# Reshaping a two-helix grip on a bacterial helix-turn-helix domain

The target is a helix-turn-helix domain protein from bacteria, and the binder is a 76-residue minibinder.

Target sequence: MTAPNEKDIRKKFGERLRYLRGIYKLSQEDLAHLCDLDRSYIGGVERGERNVSLLNIKKIADALSISPREFFDE

Starting binder sequence: SRAEAAAELLEKLKTLNEKEKVKAITEFFKKYYPKFGELLSKMSTLEEMLEAGKKEFGGTIAFKFFEIILKKIKEQ

Computed backbone of the complex, before any changes:
Amino acid sequence: MTAPNEKDIRKKFGERLRYLRGIYKLSQEDLAHLCDLDRSYIGGVERGERNVSLLNIKKIADALSISPREFFDE
Amino acid sequence: SRAEAAAELLEKLKTLNEKEKVKAITEFFKKYYPKFGELLSKMSTLEEMLEAGKKEFGGTIAFKFFEIILKKIKEQ
Repeated sequence: MTAPNEKDIRKKFGERLRYLRGIYKLSQEDLAHLCDLDRSYIGGVERGERNVSLLNIKKIADALSISPREFFDE
Repeated sequence: SRAEAAAELLEKLKTLNEKEKVKAITEFFKKYYPKFGELLSKMSTLEEMLEAGKKEFGGTIAFKFFEIILKKIKEQ
């Protein structure tokens, strides 16, 4: 089994974020507002186009009231 | 969780009148964001909540959630 490359890791995180945001009935704009981040940034992260920073992972987790580990669960 | 409770609140708000909305929103925030909830408990209308909340709690996650709730009520 090969280790995931950076592109796969970004896409997997983005898919997980989109899923969690959907469970909580938040638009990308809503989540961006809660995180004090740009909607375009959230969109890019969800599409796997951005390497989300540790700080922003924390901001998003706090806004969703979840543990950051939730982004890495299957 | 708070997020799940918020989603349930948003669904409930679709059928509530103004006074019922004020009460339901206040109860949600008293449980999950007690300091902001206490402020809201002193208000009688959504407009009063928004005005006081912006002044005293602007920039906080609690107030940002409240703004999202108001946006979704307006979209109904």

The structures and binding changes below are all computed, not measured: they are a model's reasonable guesses, and no experiment has tested them.

## Step 1: p.Ala3Ile, p.Glu4Gln and p.Ala7Met

All three positions lie on the binder's first helix. Ala3 rests against the target's Tyr24, while Glu4 and Ala7 only graze that tyrosine, Ala7 also brushing Lys25. The substitutions add bulk at positions 3 and 7 and remove a negative charge at position 4.

Predicted affinity decreases, so the starting design remains the parent sequence. The model gives no reliable placement for the variant, so its contacts cannot be read. Extra bulk against Tyr24 may fit poorly, but the three changes cannot be separated.

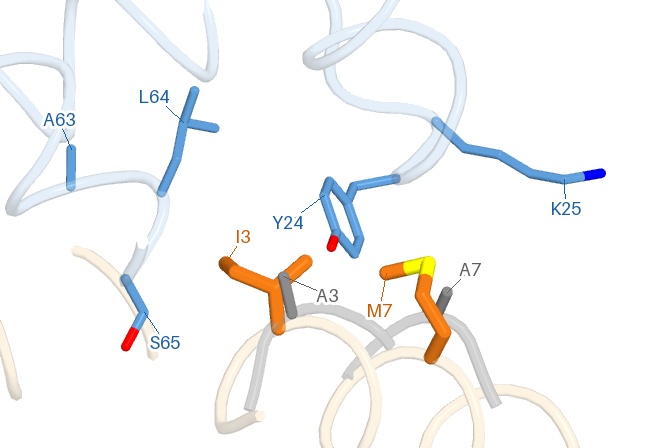
Close-up of p.Ala3Ile and p.Ala7Met near target Tyr24, Lys25, Ala63, Leu64 and Ser65, with old side chains gray, new ones orange and target residues blue. These views use one predicted model apiece and draw its polar contacts as dashes; the text follows the consensus of the predictions, so the two can differ.

## Step 2: p.Arg2Met

Arg2, near the start of the first helix, lies against the target's Ser65. The substitution trades a long, charged side chain for a flexible, uncharged one.

Predicted affinity increases, and p.Arg2Met enters the parent sequence. Met2 itself makes only light contact with Tyr24 and Ser65, but its neighbors engage more: Ala3 now reaches Ile23, and Ala7 sits against Lys25. Arg2 had no acidic partner on the target, so losing its charge probably costs little here.

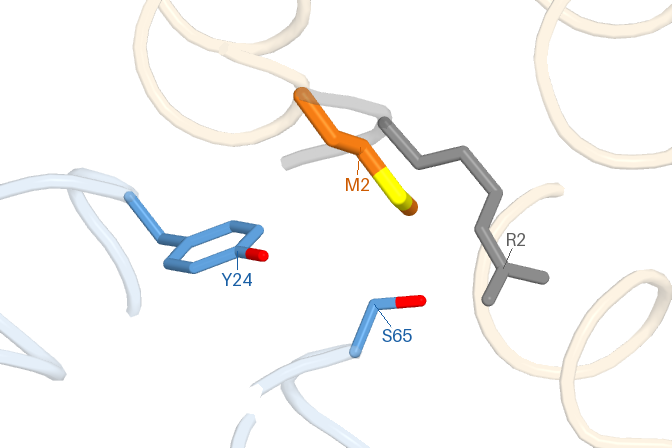
Close-up of p.Arg2Met beside target Tyr24 and Ser65.

## Step 3: p.Tyr33Phe

Tyr33 sits in a binder loop and makes slight contact with the target's Ala63 and Ser65. Phenylalanine keeps the aromatic ring but drops the hydroxyl group.

Predicted affinity decreases sharply, and the parent sequence stands. The variant has no dependable modelled pose. Since the hydroxyl is all that is lost, it presumably matters, but the faint contacts of Tyr33 do not explain so large an effect.

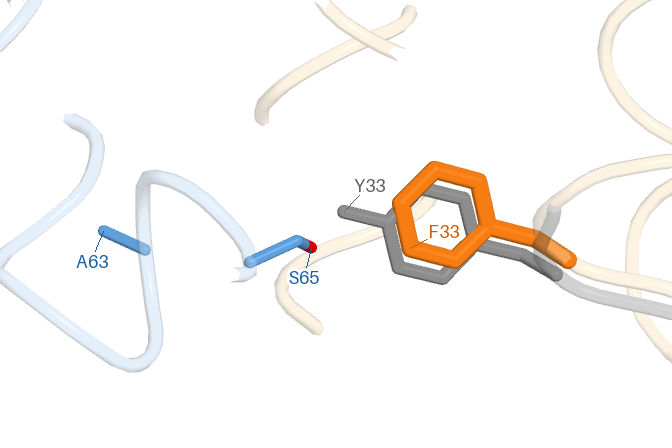
Close-up of p.Tyr33Phe near target Ala63 and Ser65.

## Step 4: p.Phe65Arg

Phe65 is on the binder's last helix, where its ring lies against the target's Tyr24 and Leu34. Arginine replaces that ring with a long, positively charged chain.

Predicted affinity is essentially unchanged, and the parent sequence is kept as it was. Arg65 still lies along Leu34, and its side chain hydrogen-bonds to the backbone of Ala63. Meanwhile Ala3 loses Ile23 and Ile61 loses Ala63. The new polar contact plausibly offsets the lost nonpolar ones.

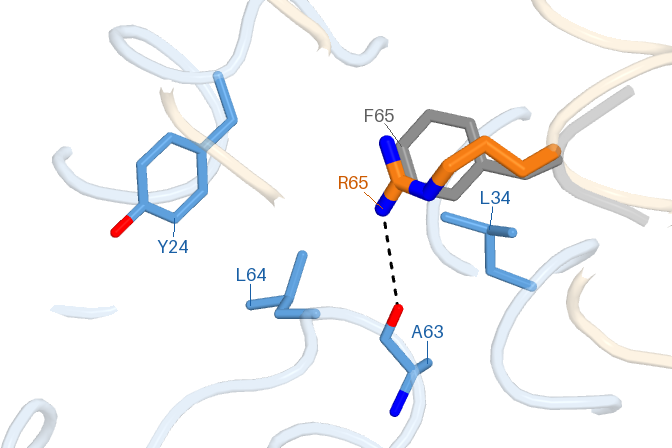
Close-up of p.Phe65Arg with target Tyr24, Leu34, Ala63 and Leu64.

## Step 5: p.Ile68Tyr

Ile68, one turn further along the last helix, is surrounded by the target's Leu26, Asp30, His33 and Leu34. Tyrosine brings a larger, aromatic side chain with a polar tip.

The drop in predicted affinity is large, and Ile68 stays in the parent sequence. No trustworthy arrangement emerges for Tyr68. With four target residues already around the isoleucine, the likeliest problem is size: the bigger ring may not fit.

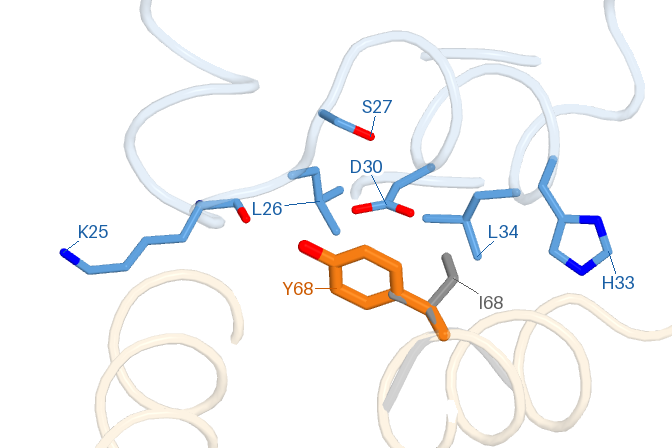
Close-up of p.Ile68Tyr, laid onto the earlier design's pose, with target Lys25, Leu26, Ser27, Asp30, His33 and Leu34.

## Step 6: p.Ala3Phe, p.Ile68Lys and p.Lys71Ile

This step touches both helices. Ala3 meets the target's Ile23 and Tyr24, Ile68 fills its place among Leu26, Asp30, His33 and Leu34, and Lys71 forms a salt bridge with Asp30. The substitutions put a large ring at position 3, a charge at 68 and a nonpolar side chain at 71.

Predicted affinity falls steeply, leaving the parent sequence unchanged. The variant's contacts are too uncertain to interpret. Losing the Lys71 charge opposite Asp30 is a plausible cost, though any of the three changes could be responsible.

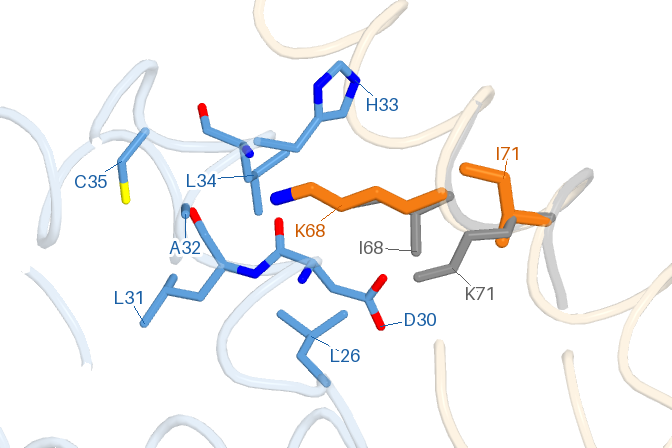
Close-up of p.Ile68Lys and p.Lys71Ile, laid onto the earlier design's pose, around target Asp30, His33 and Leu34.

## Step 7: p.Ala3Met, p.Glu4Ile and p.Phe65Leu

Ala3 again starts against Ile23 and Tyr24 of the target. Glu4 has no lasting target contact, and Phe65 lies against Tyr24 and Leu34. The first helix gains two larger nonpolar side chains, while the last helix gives up a ring for a smaller one.

Predicted affinity increases, and all three substitutions join the parent sequence. Met3 reaches Tyr24, Leu26 and Leu64, Ile4 settles on Tyr24, and Met2 now rests on Ser65. In exchange, Leu65 only skims Leu34 and Ile68 loses Leu26. The added nonpolar surface around Tyr24 probably helps, but the step does not show which change matters most.

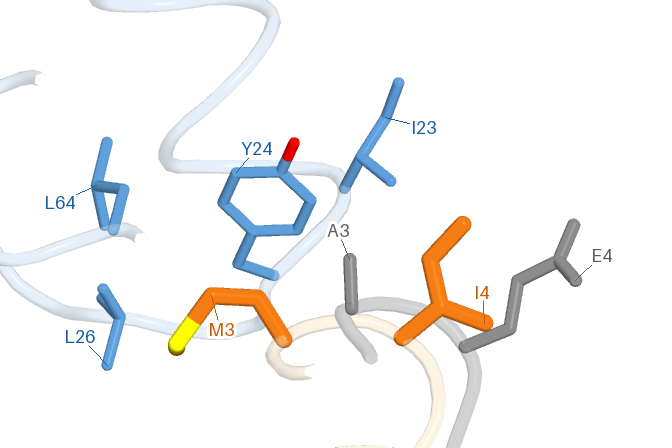
Close-up of p.Ala3Met and p.Glu4Ile against target Ile23, Tyr24, Leu26 and Leu64.

## Step 8: p.Met2Gln, p.Ile61Tyr and p.Glu67Asp

Met2 sits on the target's Ser65, Ile61 on Asp62 and Ala63, and Glu67 hydrogen-bonds to His33. The substitutions make position 2 polar, enlarge position 61 and shorten the acid at 67 by one carbon.

Predicted affinity decreases by a wide margin, so none of the three is adopted. Gln2 does hydrogen-bond to Ser65, and Tyr61 reaches Leu34 and the backbone of Ala63. But Asp67 has no lasting contact, Met3 loses Leu26 and Lys64 loses Leu34. The shorter acid may fall short of His33, though the combined step cannot prove that this is the cause.

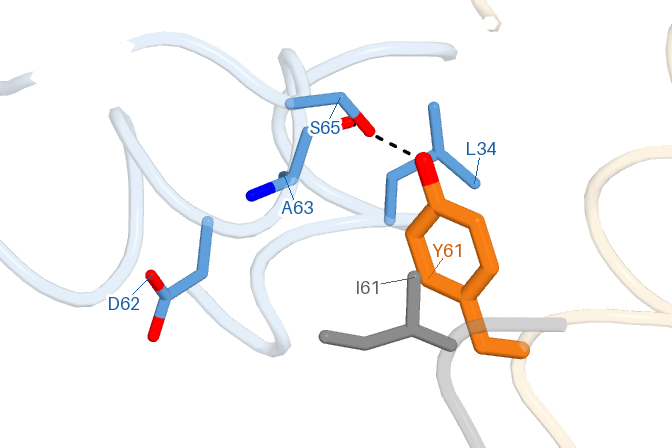
Close-up of p.Ile61Tyr near target Leu34, Asp62, Ala63 and Ser65.

## Step 9: p.Lys64Ser

Lys64, on the last helix, lies along the target's His33 and Leu34 and forms a salt bridge with Asp36. Serine is short and uncharged.

Predicted affinity decreases, and Lys64 is retained. Ser64 still touches Leu34, but the contacts with His33 and Asp36 are gone. The likely reason is simple: serine has neither the length nor the charge to replace them.

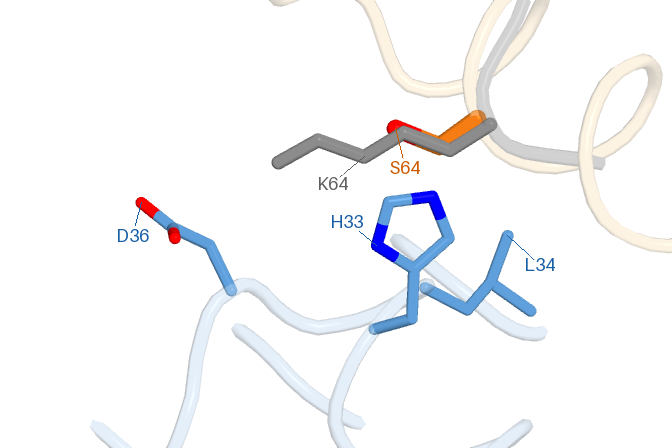
Close-up of p.Lys64Ser with target His33, Leu34 and Asp36.

## Step 10: p.Met3Val

Met3 touches the target's Tyr24, Leu26 and Leu64. Valine is also nonpolar, but shorter and branched close to the backbone.

The fall in predicted affinity is large, and Met3 remains in the parent sequence. Val3 keeps Tyr24 and Leu64 but loses Leu26. Its shorter reach probably explains the missing contact, although one lost neighbor seems a modest basis for so big a change.

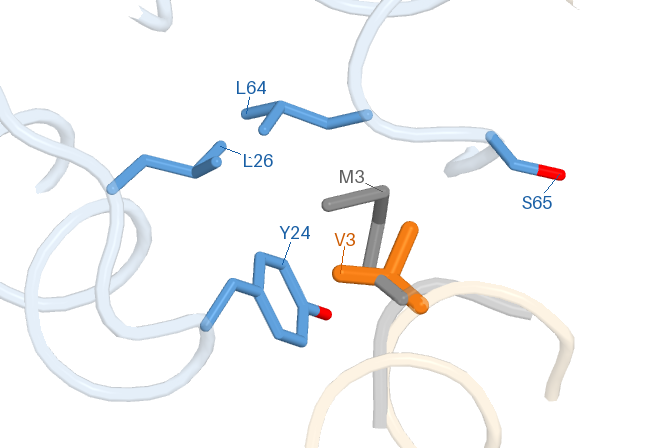
Close-up of p.Met3Val beside target Tyr24, Leu26, Leu64 and Ser65.

## Step 11: p.Ile4Leu, p.Leu65Ile and p.Lys72Val

Ile4 lies on the target's Tyr24, and Leu65 lightly touches Leu34. Lys72, near the end of the last helix, hydrogen-bonds to the backbone of Lys25 and forms a salt bridge with Asp30. Two substitutions reshuffle nonpolar side chains of equal size; the third removes a charge.

Predicted affinity drops heavily, and the parent sequence carries on unaltered. The model does not settle on a believable interface. Losing the positive charge near Asp30 is the most drastic chemical change, so it is a reasonable suspect, but not an isolated one.

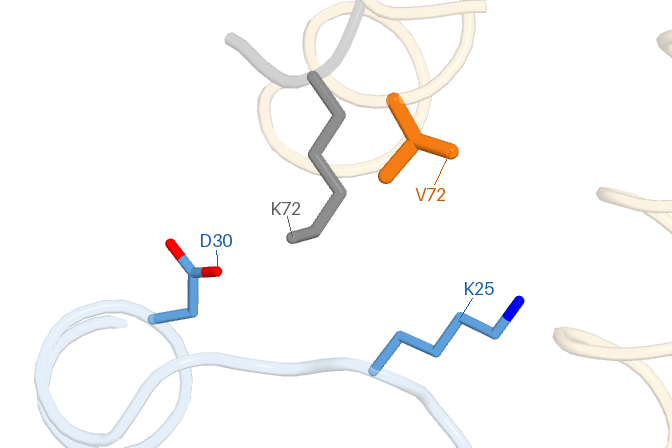
Close-up of p.Lys72Val near target Lys25 and Asp30.

## Step 12: p.Lys71Leu

Lys71 forms a salt bridge with the target's Asp30. Leucine is nonpolar and cannot make one.

Predicted affinity decreases, so the lysine stays. Leu71 finds no lasting contact on the target. With this single substitution, the lost charge pairing is the natural explanation.

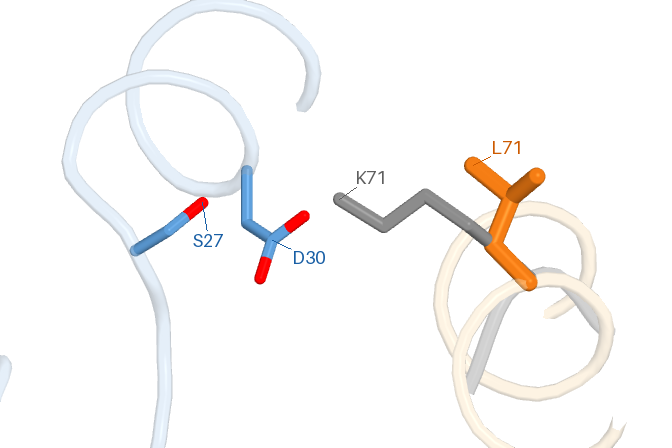
Close-up of p.Lys71Leu with target Ser27 and Asp30.

## Step 13: p.Ala7Glu, p.Lys64Tyr and p.Leu65Ile

Ala7 rests on the target's Lys25, Lys64 spans His33, Leu34 and Asp36, and Leu65 makes slight contact with Leu34. The substitutions place an acid at position 7, an aromatic ring at 64 and a branched nonpolar side chain at 65.

Predicted affinity decreases markedly, and all three are left out. The new side chains cannot be placed with confidence. Tyrosine cannot supply the charge that Lys64 offers Asp36, which may contribute, but the effects remain entangled.

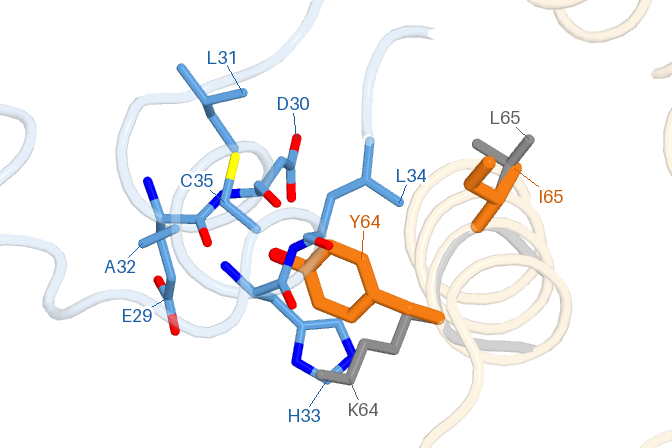
Close-up of p.Lys64Tyr and p.Leu65Ile, laid onto the earlier design's pose, around target Asp30, His33 and Leu34.

## Step 14: p.Met3Leu

Position 3 changes alone again. Met3 contacts the target's Tyr24, Leu26 and Leu64; leucine is similarly nonpolar, but shorter and branched.

Once more the predicted loss of affinity is large, and methionine is kept. Leu3 holds Tyr24 and Leu64 but not Leu26, the same pattern as with valine. Methionine's longer, unbranched chain seems to be what reaches Leu26.

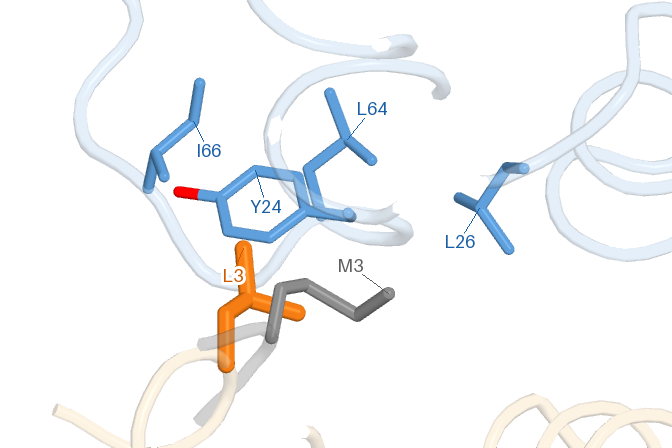
Close-up of p.Met3Leu near target Tyr24, Leu26, Leu64 and Ile66.

## Step 15: p.Met3Ala, p.Leu65Tyr and p.Lys72Leu

Met3 makes its three nonpolar contacts, Leu65 skims the target's Leu34, and Lys72 engages Asp30 and the backbone of Lys25. Here position 3 shrinks, position 65 gains a ring and position 72 loses its charge.

Predicted affinity decreases greatly, and the parent sequence is untouched. No clear contacts can be assigned to the variant. The smaller residue 3 and the uncharged residue 72 both remove useful features, so either could plausibly contribute.

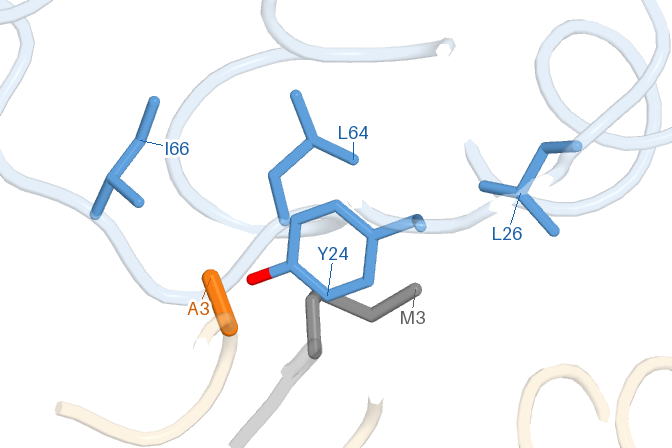
Close-up of p.Met3Ala with target Tyr24, Leu26, Leu64 and Ile66.

## Step 16: p.Ala7Gly, p.Lys64Glu and p.Lys72Phe

Ala7 sits on the target's Lys25, Lys64 pairs with Asp36 while lying along His33 and Leu34, and Lys72 pairs with Asp30. The substitutions trim position 7, reverse the charge at 64 and put a ring at 72.

Predicted affinity plunges, and the parent sequence is retained. The modelled placement is again unreliable. A negative charge at 64 would be expected to repel Asp36, though the other two changes may also do harm.

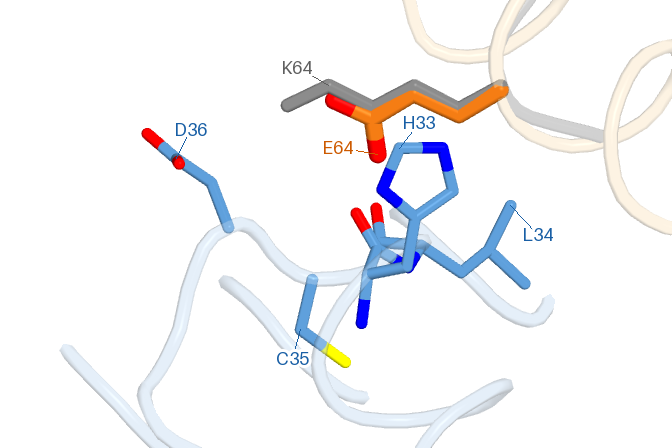
Close-up of p.Lys64Glu, laid onto the earlier design's pose, near target His33, Leu34, Cys35 and Asp36.

## Step 17: p.Ala6Phe

Ala6, on the first helix, has no lasting contact with the target. Phenylalanine adds a large aromatic ring.

Predicted affinity increases, and the substitution is kept. Phe6 only lightly meets Tyr24 and Leu26, but Ala7 gains Tyr24, Leu65 sits more firmly on Leu34, and Ile68 regains Leu26. Met2 loses Ser65 and Ile68 loses His33. The added nonpolar bulk may favor a better overall fit, since its own contacts are too slight to account for the gain.

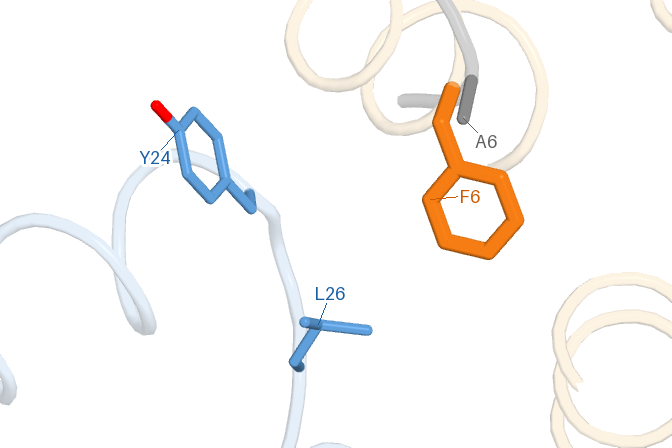
Close-up of p.Ala6Phe beside target Tyr24 and Leu26.

## The final design

The best design carries p.Arg2Met, p.Ala3Met, p.Glu4Ile, p.Ala6Phe and p.Phe65Leu. Its predicted affinity is far higher than the starting design's, and its interface is modelled with confidence.

Final binder sequence: SMMIAFAELLEKLKTLNEKEKVKAITEFFKKYYPKFGELLSKMSTLEEMLEAGKKEFGGTIAFKLFEIILKKIKEQ

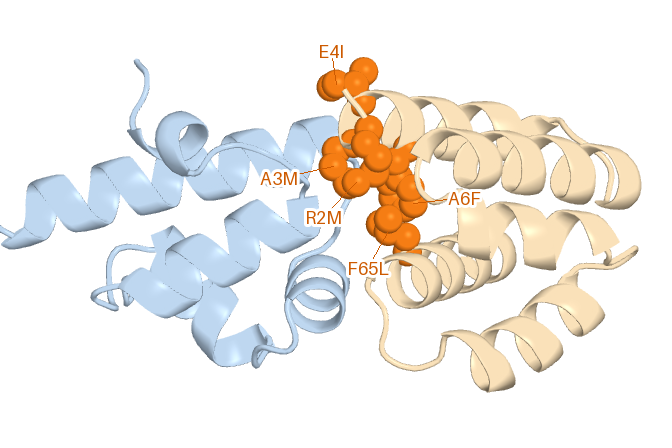
The whole final complex, with the target pale blue, the binder pale orange and the side chains that differ from the start shown as orange spheres.

## What this target wants from a binder

The predictions favor a nonpolar first helix against the target's Tyr24, Leu26 and Leu64. Position 3 is the most demanding: methionine outperforms valine and leucine in single substitutions, and alanine also fares badly, though in a combined step. Isoleucine at 4 and phenylalanine at 6 belong to the best design, but only the latter was tested alone.

The last helix needs a nonpolar residue at 68, between Leu26 and Leu34, and isoleucine is the one to keep; tyrosine there is predicted to be very costly. Position 65 is more tolerant, since arginine roughly matches phenylalanine, and leucine works within the final combination.

Around that nonpolar center, the target's acidic residues call for lysines. Lys71 pairs with Glu29 and Asp30, and Lys72 with Asp30. Lys64 lies along His33 and Leu34, with Asp36 nearby. Single substitutions support keeping 64 and 71; the case for 72 rests on combined steps. Glu67 is worth keeping for its hydrogen bond to His33, with the same caution.

Avoid shortening position 3, enlarging position 68 or stripping the lysines of their charge. Leave Tyr33 alone too: its contacts are slight, yet removing its hydroxyl is predicted to be very damaging.